Client: My target is a DUF59 domain-containing protein from a Candidatus Bathyarchaeota archaeon, possibly just one domain of it. What chemical problem does the site pose for an antibody Fv?

Consultant: Its loops and helices mix prolines, leucines and aromatic rings with acidic glutamates. A binder has to cover greasy surface while accommodating charges that prefer water. Every structure and every effect on binding discussed here is computed, not measured.

Client: The target sequence is: MFLQTRWFEAYRQEYMRPEKNMRGGEESMSMEYDVLSKAREAASGVVDPEIGLTLGELNLIKDVRREDDSIVVEFIATTPFCPLGEVLALMVRDAVKEAVKGEKVLVYIRKHLNEEGINERVNRDQ

The starting design is: VH: QVQLQQSGAELVKPGASVKISCKASGYTGEIIVYNWVKQRPGKGLEWIGQIVPNKGKTNYNGKFKGKATLTADKSSSTAYMQFSSLTSEDSAVYFCARLEISEDYTVNYWGQGTTLTVSS VL: DIQMTQTTSSLSASLGDRVSISCRASQDIYGFLNWYQQKPDGTVKLLIHYAIMLSSGVPSRFSGSGFGTDYSLTITNLEQEDIATYFCQQRFGPPRTFGAGTKLEIK

Folding the sequences together gives this model.
Amino acid sequence: MFLQTRWFEAYRQEYMRPEKNMRGGEESMSMEYDVLSKAREAASGVVDPEIGLTLGELNLIKDVRREDDSIVVEFIATTPFCPLGEVLALMVRDAVKEAVKGEKVLVYIRKHLNEEGINERVNRDQ
Amino acid sequence: QVQLQQSGAELVKPGASVKISCKASGYTGEIIVYNWVKQRPGKGLEWIGQIVPNKGKTNYNGKFKGKATLTADKSSSTAYMQFSSLTSEDSAVYFCARLEISEDYTVNYWGQGTTLTVSS
Amino acid sequence: DIQMTQTTSSLSASLGDRVSISCRASQDIYGFLNWYQQKPDGTVKLLIHYAIMLSSGVPSRFSGSGFGTDYSLTITNLEQEDIATYFCQQRFGPPRTFGAGTKLEIK
Repeated sequence: MFLQTRWFEAYRQEYMRPEKNMRGGEESMSMEYDVLSKAREAASGVVDPEIGLTLGELNLIKDVRREDDSIVVEFIATTPFCPLGEVLALMVRDAVKEAVKGEKVLVYIRKHLNEEGINERVNRDQ
Repeated sequence: QVQLQQSGAELVKPGASVKISCKASGYTGEIIVYNWVKQRPGKGLEWIGQIVPNKGKTNYNGKFKGKATLTADKSSSTAYMQFSSLTSEDSAVYFCARLEISEDYTVNYWGQGTTLTVSS
Repeated sequence: DIQMTQTTSSLSASLGDRVSISCRASQDIYGFLNWYQQKPDGTVKLLIHYAIMLSSGVPSRFSGSGFGTDYSLTITNLEQEDIATYFCQQRFGPPRTFGAGTKLEIK
């Protein structure tokens, strides 16, 4: 399934191209920056099905970072009661996994009444 | 209960423009989405686009870009769809549908439809 | 565009029957599928959102199922008021597309 990635083209990449001089350490950091940028684009491209805007358009992607061997994505629930919170978390995880194949991906929903249960279930099979 | 009232039937000539309104009565939630849908016999249902007034965002079906323009007036709880350069292919019933998201419910209501006839 | 296929264009059933209406997507839509009812007078209402979640005020004899590409709407204990055309719509990707509809008649 190759469907989740087609939202990645919604935005220009003007802020993600702080490319400077190329050195060995900068190339290694540039490859990690590219991985995190792809993860952010994938997560930001997920559409909230009720609103019909992406999580990026809704400004709901809180953070995308590396922790140890994992890519970590945090996003904010549309409402604390969102019945689709777990599904959105699964969609974010799947979209990011597809974009950064080979990486361990952890996804956390925030500001949801059931966030602990959702986050445990979404991340358990890794 | 929120109700949606669309403006009345329109009979217009080819090349004209028309503006259809969709007025909501009742509660206004935190997030409001208006969707517009075209229905022609034998052609099924086509999504035209959406507007999210609270976020200032519109999204269009590419088939209707340049043809339809979606606007909204938050103070009057009214969404608008304007068509330009009308042809007979634009004759249809047009629906607005309003999604309202509030703290403990989500509801979706459709307007009664507006019949547009483009006739020379 | 994501194509939505309702292979059955019309159904005829008796009061009290159970019927199922199928809807297939041309790609995975992850359960982002709505079911709508259009009555003969043209009135449209949302029955089910996110494939399985009953909209407010919809009788429990309606249910939805499916994930991925294959989805169904099931109606049990058919009543006269269920005479309508039923449409699926995917909301996963733009443009949001509809199935062609399934007309239900009570014999």

How do they meet?

Consultant: Numbering runs sequentially along each chain, and I call binder residues heavy or light. Heavy V52, K55 and K57 gather around target L53. Heavy I101 rests on target I51, whose backbone hydrogen-bonds to heavy Q50. Light F32, Y50 and M53 meet target P49, L84 and P83, respectively. This is our baseline until a design improves on it.

Client: What does light F32G do?

Consultant: It is predicted to be harmless, with no gain either. Glycine gives up the ring's contact with target P49, but the binder repositions, and light Y50 now touches and hydrogen-bonds to target E50. That may offset the loss. The baseline stays.

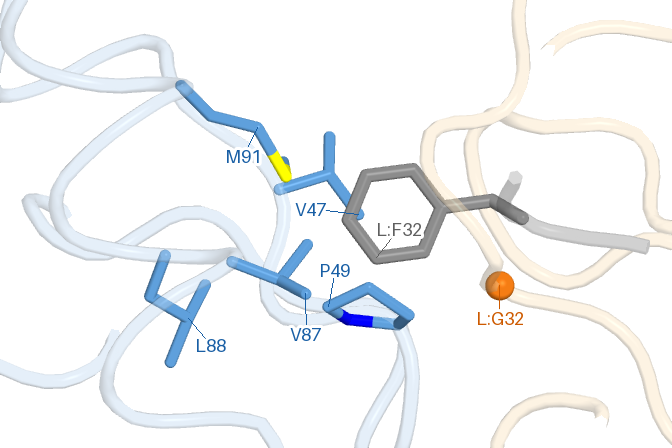
Light F32G near target P49 and V87, with the old side chain gray, the new one orange and target residues blue. Throughout, dashed lines are the polar contacts of just the one model drawn; the description keeps to bonds found in a majority of the models.

Client: And light Y50D, in CDR-L2?

Consultant: Predicted binding is about the same. Aspartate keeps the tyrosine's contact with target L84 but brings a negative charge close to target E50. A new salt bridge from light R91 to that glutamate, and a hydrogen bond from heavy N59 to the target G52 backbone, may compensate. We keep the tyrosine.

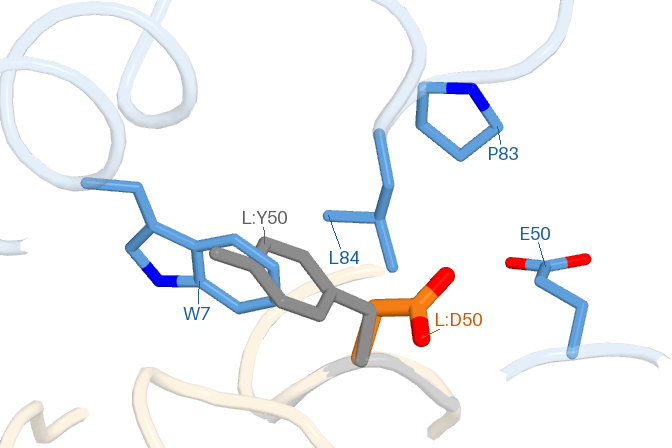
Light Y50D near target E50 and L84, with the old binder laid onto the new pose.

Client: What about heavy L99S + light R96E?

Consultant: The pair is computed to be unfavorable. In the baseline, heavy L99 grazes target E50 and I51, and light R96 grazes target P49, I51 and G52. The variant has no reliable placement. An acid near this acidic loop could be costly, but I cannot separate that from losing the leucine.

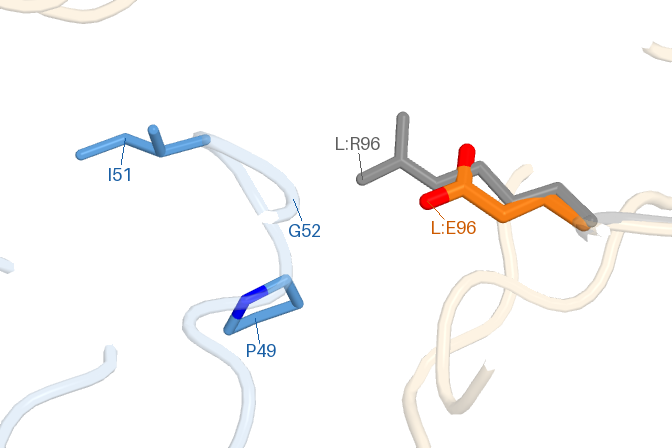
Light R96E near target P49, I51 and G52, with the variant laid onto the earlier pose.

Client: How does heavy T106P fare, in CDR-H3?

Consultant: It is predicted to be tolerated, without advantage. The threonine has no stable contact, whereas proline leans on target T79, and heavy Y105 reaches target F81. The added contacts bring no clear gain, so the baseline stands.

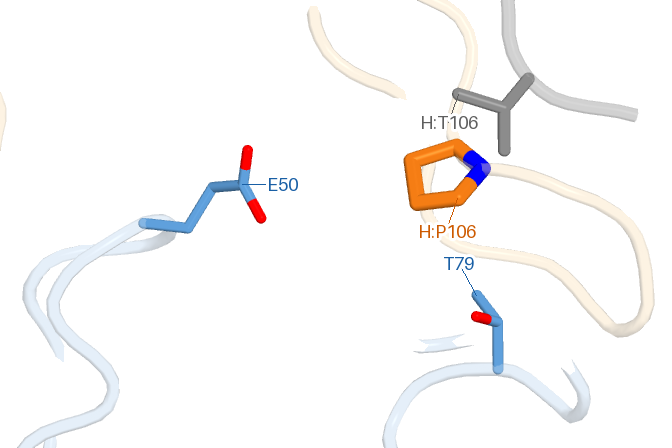
Heavy T106P with target E50 and T79.

Client: Suppose we make light F32N.

Consultant: The modelled interface neither improves nor deteriorates. Asparagine only brushes target P49, where the ring sat against it. The binder moves, bringing light D28 and Y30 against target Y15, with a hydrogen bond from the aspartate. This looks like another even trade, and we leave it.

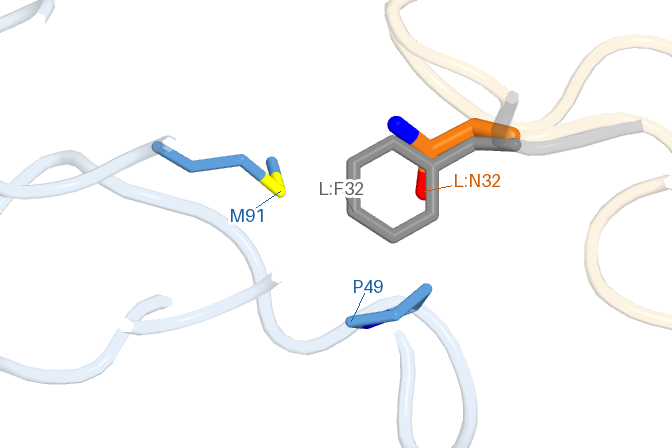
Light F32N near target P49 and M91, with the old binder laid onto the new pose.

Client: What happens with heavy N59E + light F92L?

Consultant: Together they are computed to be neutral. In a shifted arrangement, heavy 59 swaps faint contact with target G52 and L53 for faint contact with target Y15. Light 92, previously unengaged, now touches target P49 and hydrogen-bonds through its backbone to target Y15. Neither replacement is kept.

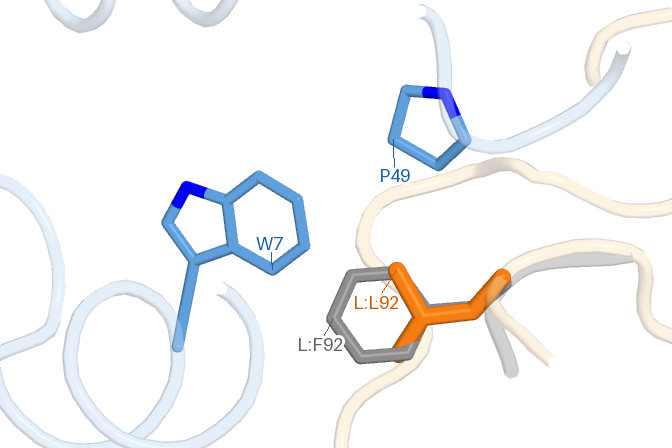
Light F92L near target W7 and P49, with the old binder laid onto the new pose.

Client: And light F32Y?

Consultant: Predicted binding is much stronger, and this becomes the baseline. Phenylalanine touches target P49, while tyrosine also covers target L84 and V87. As the binder resettles, light Y30 meets target L3 and V87, and light D1 forms a salt bridge with target R6. The added hydroxyl has no evident hydrogen bond, so I infer that tyrosine favors a placement in which its ring covers more greasy surface.

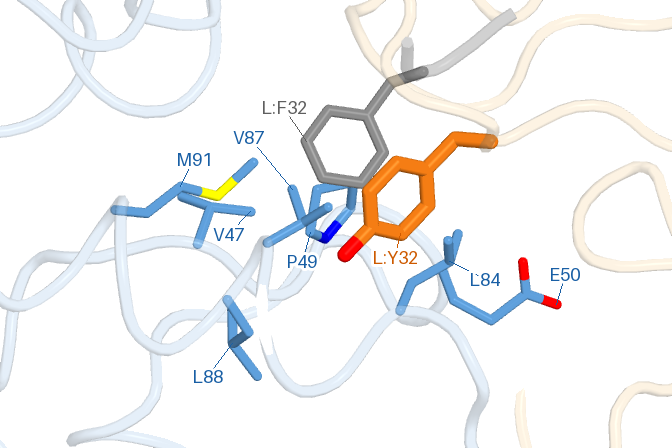
Light F32Y with target P49, E50, L84 and V87.

Client: From there, what does light Y32G + light R96N do?

Consultant: It is predicted to be severely damaging, leaving no dependable arrangement of the complex. It removes the ring from target P49, L84 and V87, along with the arginine that lies against target W7 and hydrogen-bonds to the backbone of target P49 and E50. Either loss could matter.

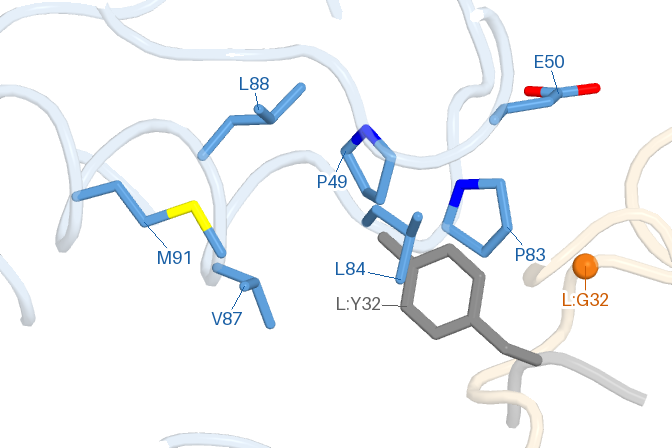
Light Y32G with target P49, L84 and V87.

Client: How about light R91I + light P94F, both in CDR-L3?

Consultant: The modelled interface improves, and both enter the baseline. Isoleucine stays against target E50 but gives up the arginine's salt bridge and its hydrogen bond to that residue's backbone. Light Y50 now hydrogen-bonds to the glutamate. Position 94 moves from target R6 and W7 to target Y15 and G52, its backbone bond switching from target R6 to E14. Light D1, Y30 and F92 lose their links to target R6, L3 and W7, respectively. The new aromatic contact may outweigh these losses, though neither replacement can be credited alone.

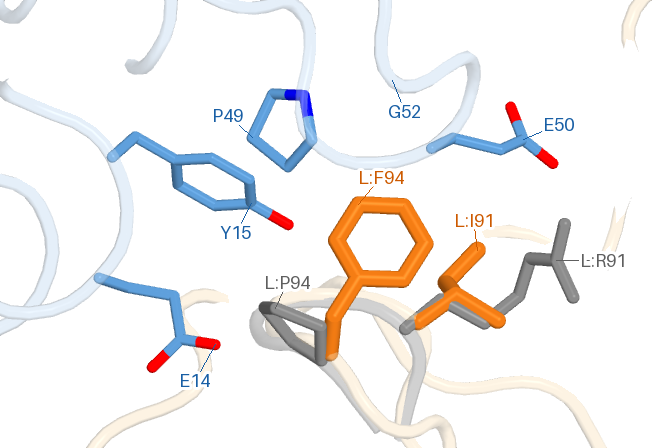
Light R91I + light P94F near target E14, Y15, E50 and G52, with the old binder laid onto the new pose.

Client: What is the effect of heavy L99K?

Consultant: Predicted binding is weaker. Leucine simply rests against target E50. Lysine does too, adding a salt bridge and a hydrogen bond to its backbone, while light H49 loses its contact there. Perhaps stripping water from the lysine costs more than the pairing repays. Leucine stays.

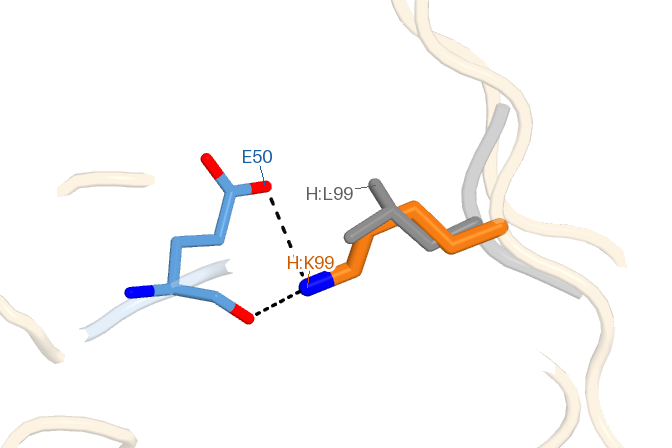
Heavy L99K with target E50.

Client: And light Y30R, in CDR-L1?

Consultant: It is predicted to be tolerated, with little change. Tyrosine lies against target W7 and A10 and hydrogen-bonds to the backbone of target R6 and W7. Arginine meets target V87 instead. The position seems flexible, and the baseline is unchanged.

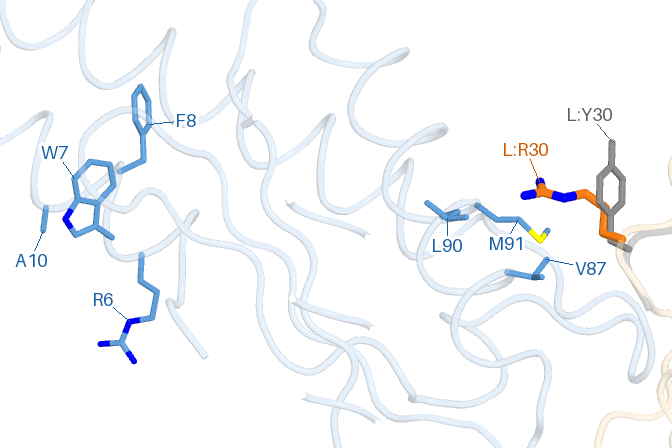
Light Y30R with target R6, W7, A10 and V87.

Client: What about light Y32G by itself?

Consultant: That is computed to be strongly unfavorable. Contact with target P49 and L84 disappears, and light H49 and I52 also let go of target E50 and P83. Glycine is harmless in place of the starting phenylalanine, so the later arrangement appears to depend on tyrosine in a way the original does not depend on its own ring.

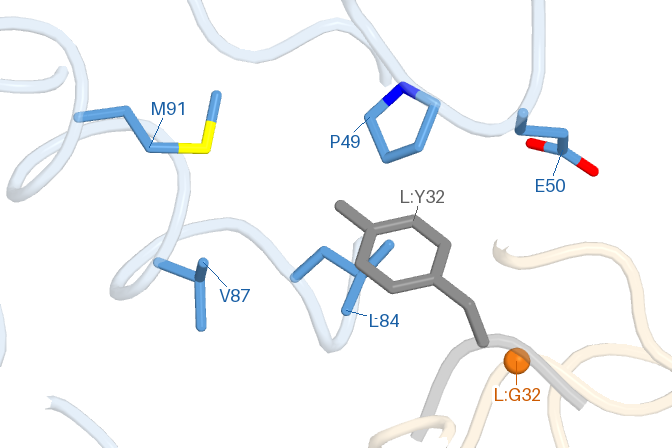
Light Y32G with target P49, E50 and L84.

Client: What comes of heavy I101Y + light M53W?

Consultant: The modelled interface deteriorates sharply. Heavy 101 keeps target I51 and adds target T79 and a hydrogen bond to target E50. Light 53 keeps target P83 but loses target F81. The larger rings may fit poorly, though the contacts do not explain so large a drop or show which is responsible.

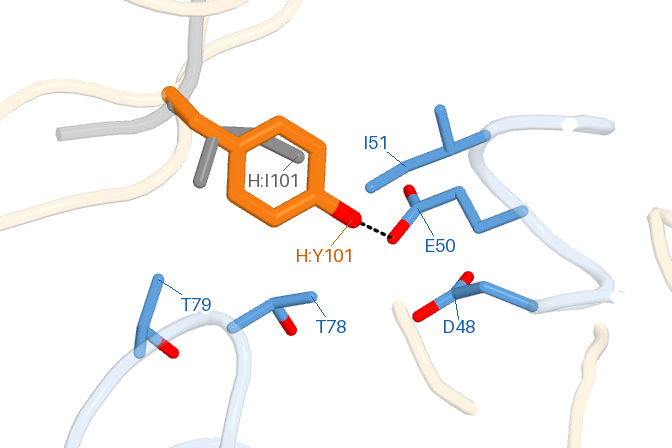
Heavy I101Y with target E50, I51 and T79.

Client: And heavy K55N + heavy N108I?

Consultant: This pair is predicted to be advantageous and joins the baseline. Lysine lies against target L53 and hydrogen-bonds to the target E57 backbone, whereas asparagine only skims that leucine. Heavy 108 has no lasting target contact before or after, and light H49 loses its packing against target E50. The contacts do not account for the gain.

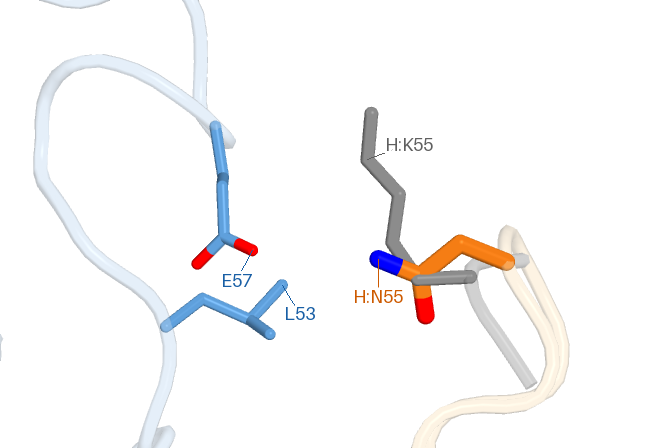
Heavy K55N with target L53 and E57.

Client: How does light Y32R + light F94L turn out?

Consultant: Predicted binding is far weaker, with no trustworthy placement. In the baseline, light Y32 covers target P49, E50 and L84, while light F94 meets target Y15 and G52. Both rings go at once. Arginine may suit the largely greasy patch poorly, but its share is unknown.

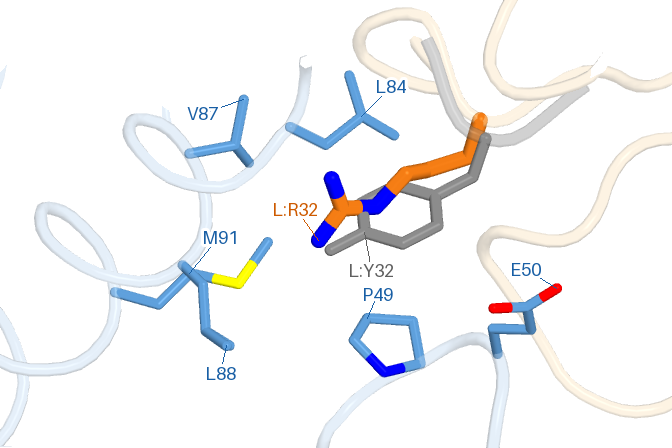
Light Y32R near target P49, E50 and L84, with the variant laid onto the earlier pose.

Client: What about light H49G + light G93N?

Consultant: It is predicted to be very harmful. The framework histidine's hydrogen bond to target E50 goes, as does position 93's faint contact with target E14 and Y15. Heavy I31 and V33 also lose target L58 and I51, so the disturbance crosses chains. The lost bond or the lost flexibility of glycine 93 could be responsible.

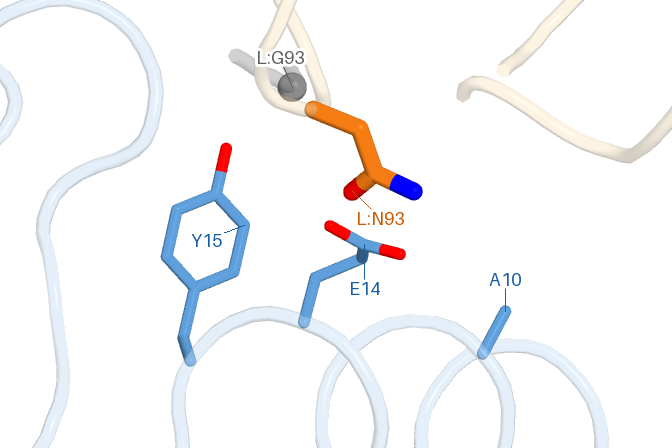
Light G93N with target A10, E14 and Y15.

Client: And heavy I101M + light R96K?

Consultant: The modelled interface deteriorates. Methionine keeps target I51 and T79 and adds target T78. Lysine preserves the hydrogen bonds to the backbone of target P49 and E50, and also rests against that glutamate. No lost contact explains the result, although methionine's greater flexibility might carry a cost. Neither is kept.

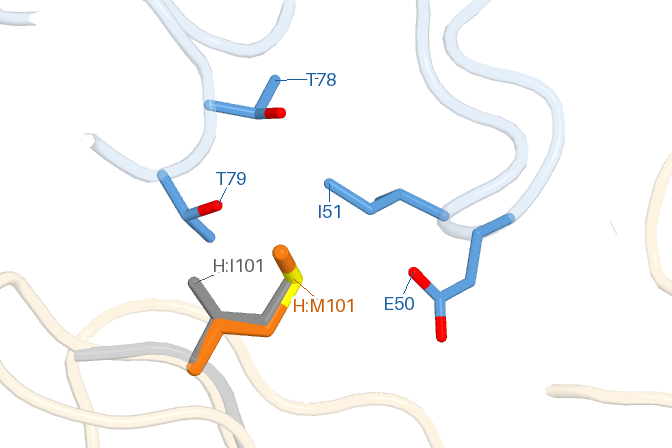
Heavy I101M with target I51, T78 and T79.

Client: Which design is best overall?

Consultant: The one carrying light F32Y + light R91I + light P94F + heavy K55N + heavy N108I. Its predicted binding is much stronger than the start's, and its interface is modelled with confidence. Its sequence is: VH: QVQLQQSGAELVKPGASVKISCKASGYTGEIIVYNWVKQRPGKGLEWIGQIVPNNGKTNYNGKFKGKATLTADKSSSTAYMQFSSLTSEDSAVYFCARLEISEDYTVIYWGQGTTLTVSS VL: DIQMTQTTSSLSASLGDRVSISCRASQDIYGYLNWYQQKPDGTVKLLIHYAIMLSSGVPSRFSGSGFGTDYSLTITNLEQEDIATYFCQQIFGFPRTFGAGTKLEIK

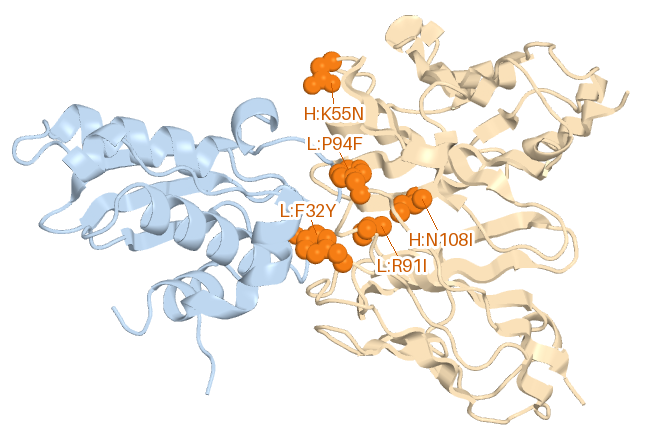
The final complex, with the target pale blue, the binder pale orange and side chains that differ from the start as orange spheres.

Client: So what does this target want from a binder?

Consultant: Most clearly, the predictions favor tyrosine at light 32, over target P49 and L84. Around target E50, they favor greasy side chains at heavy 99 and light 91, with hydrogen bonds from light H49 and Y50, and with light R96 binding the loop's backbone. They also favor a ring at light 94 against target Y15, isoleucine at heavy 101 on target I51, and methionine at light 53 on target F81 and P83. Much of this rests on paired replacements, as does the preference for heavy N55 and I108. Light 30 looks more forgiving.

The predictions argue against removing the light 32 tyrosine, putting lysine at heavy 99, or enlarging heavy 101 and light 53 together. Above all, they favor close coverage of the greasy surface, and an extra salt bridge to target E50 is no guarantee of a gain.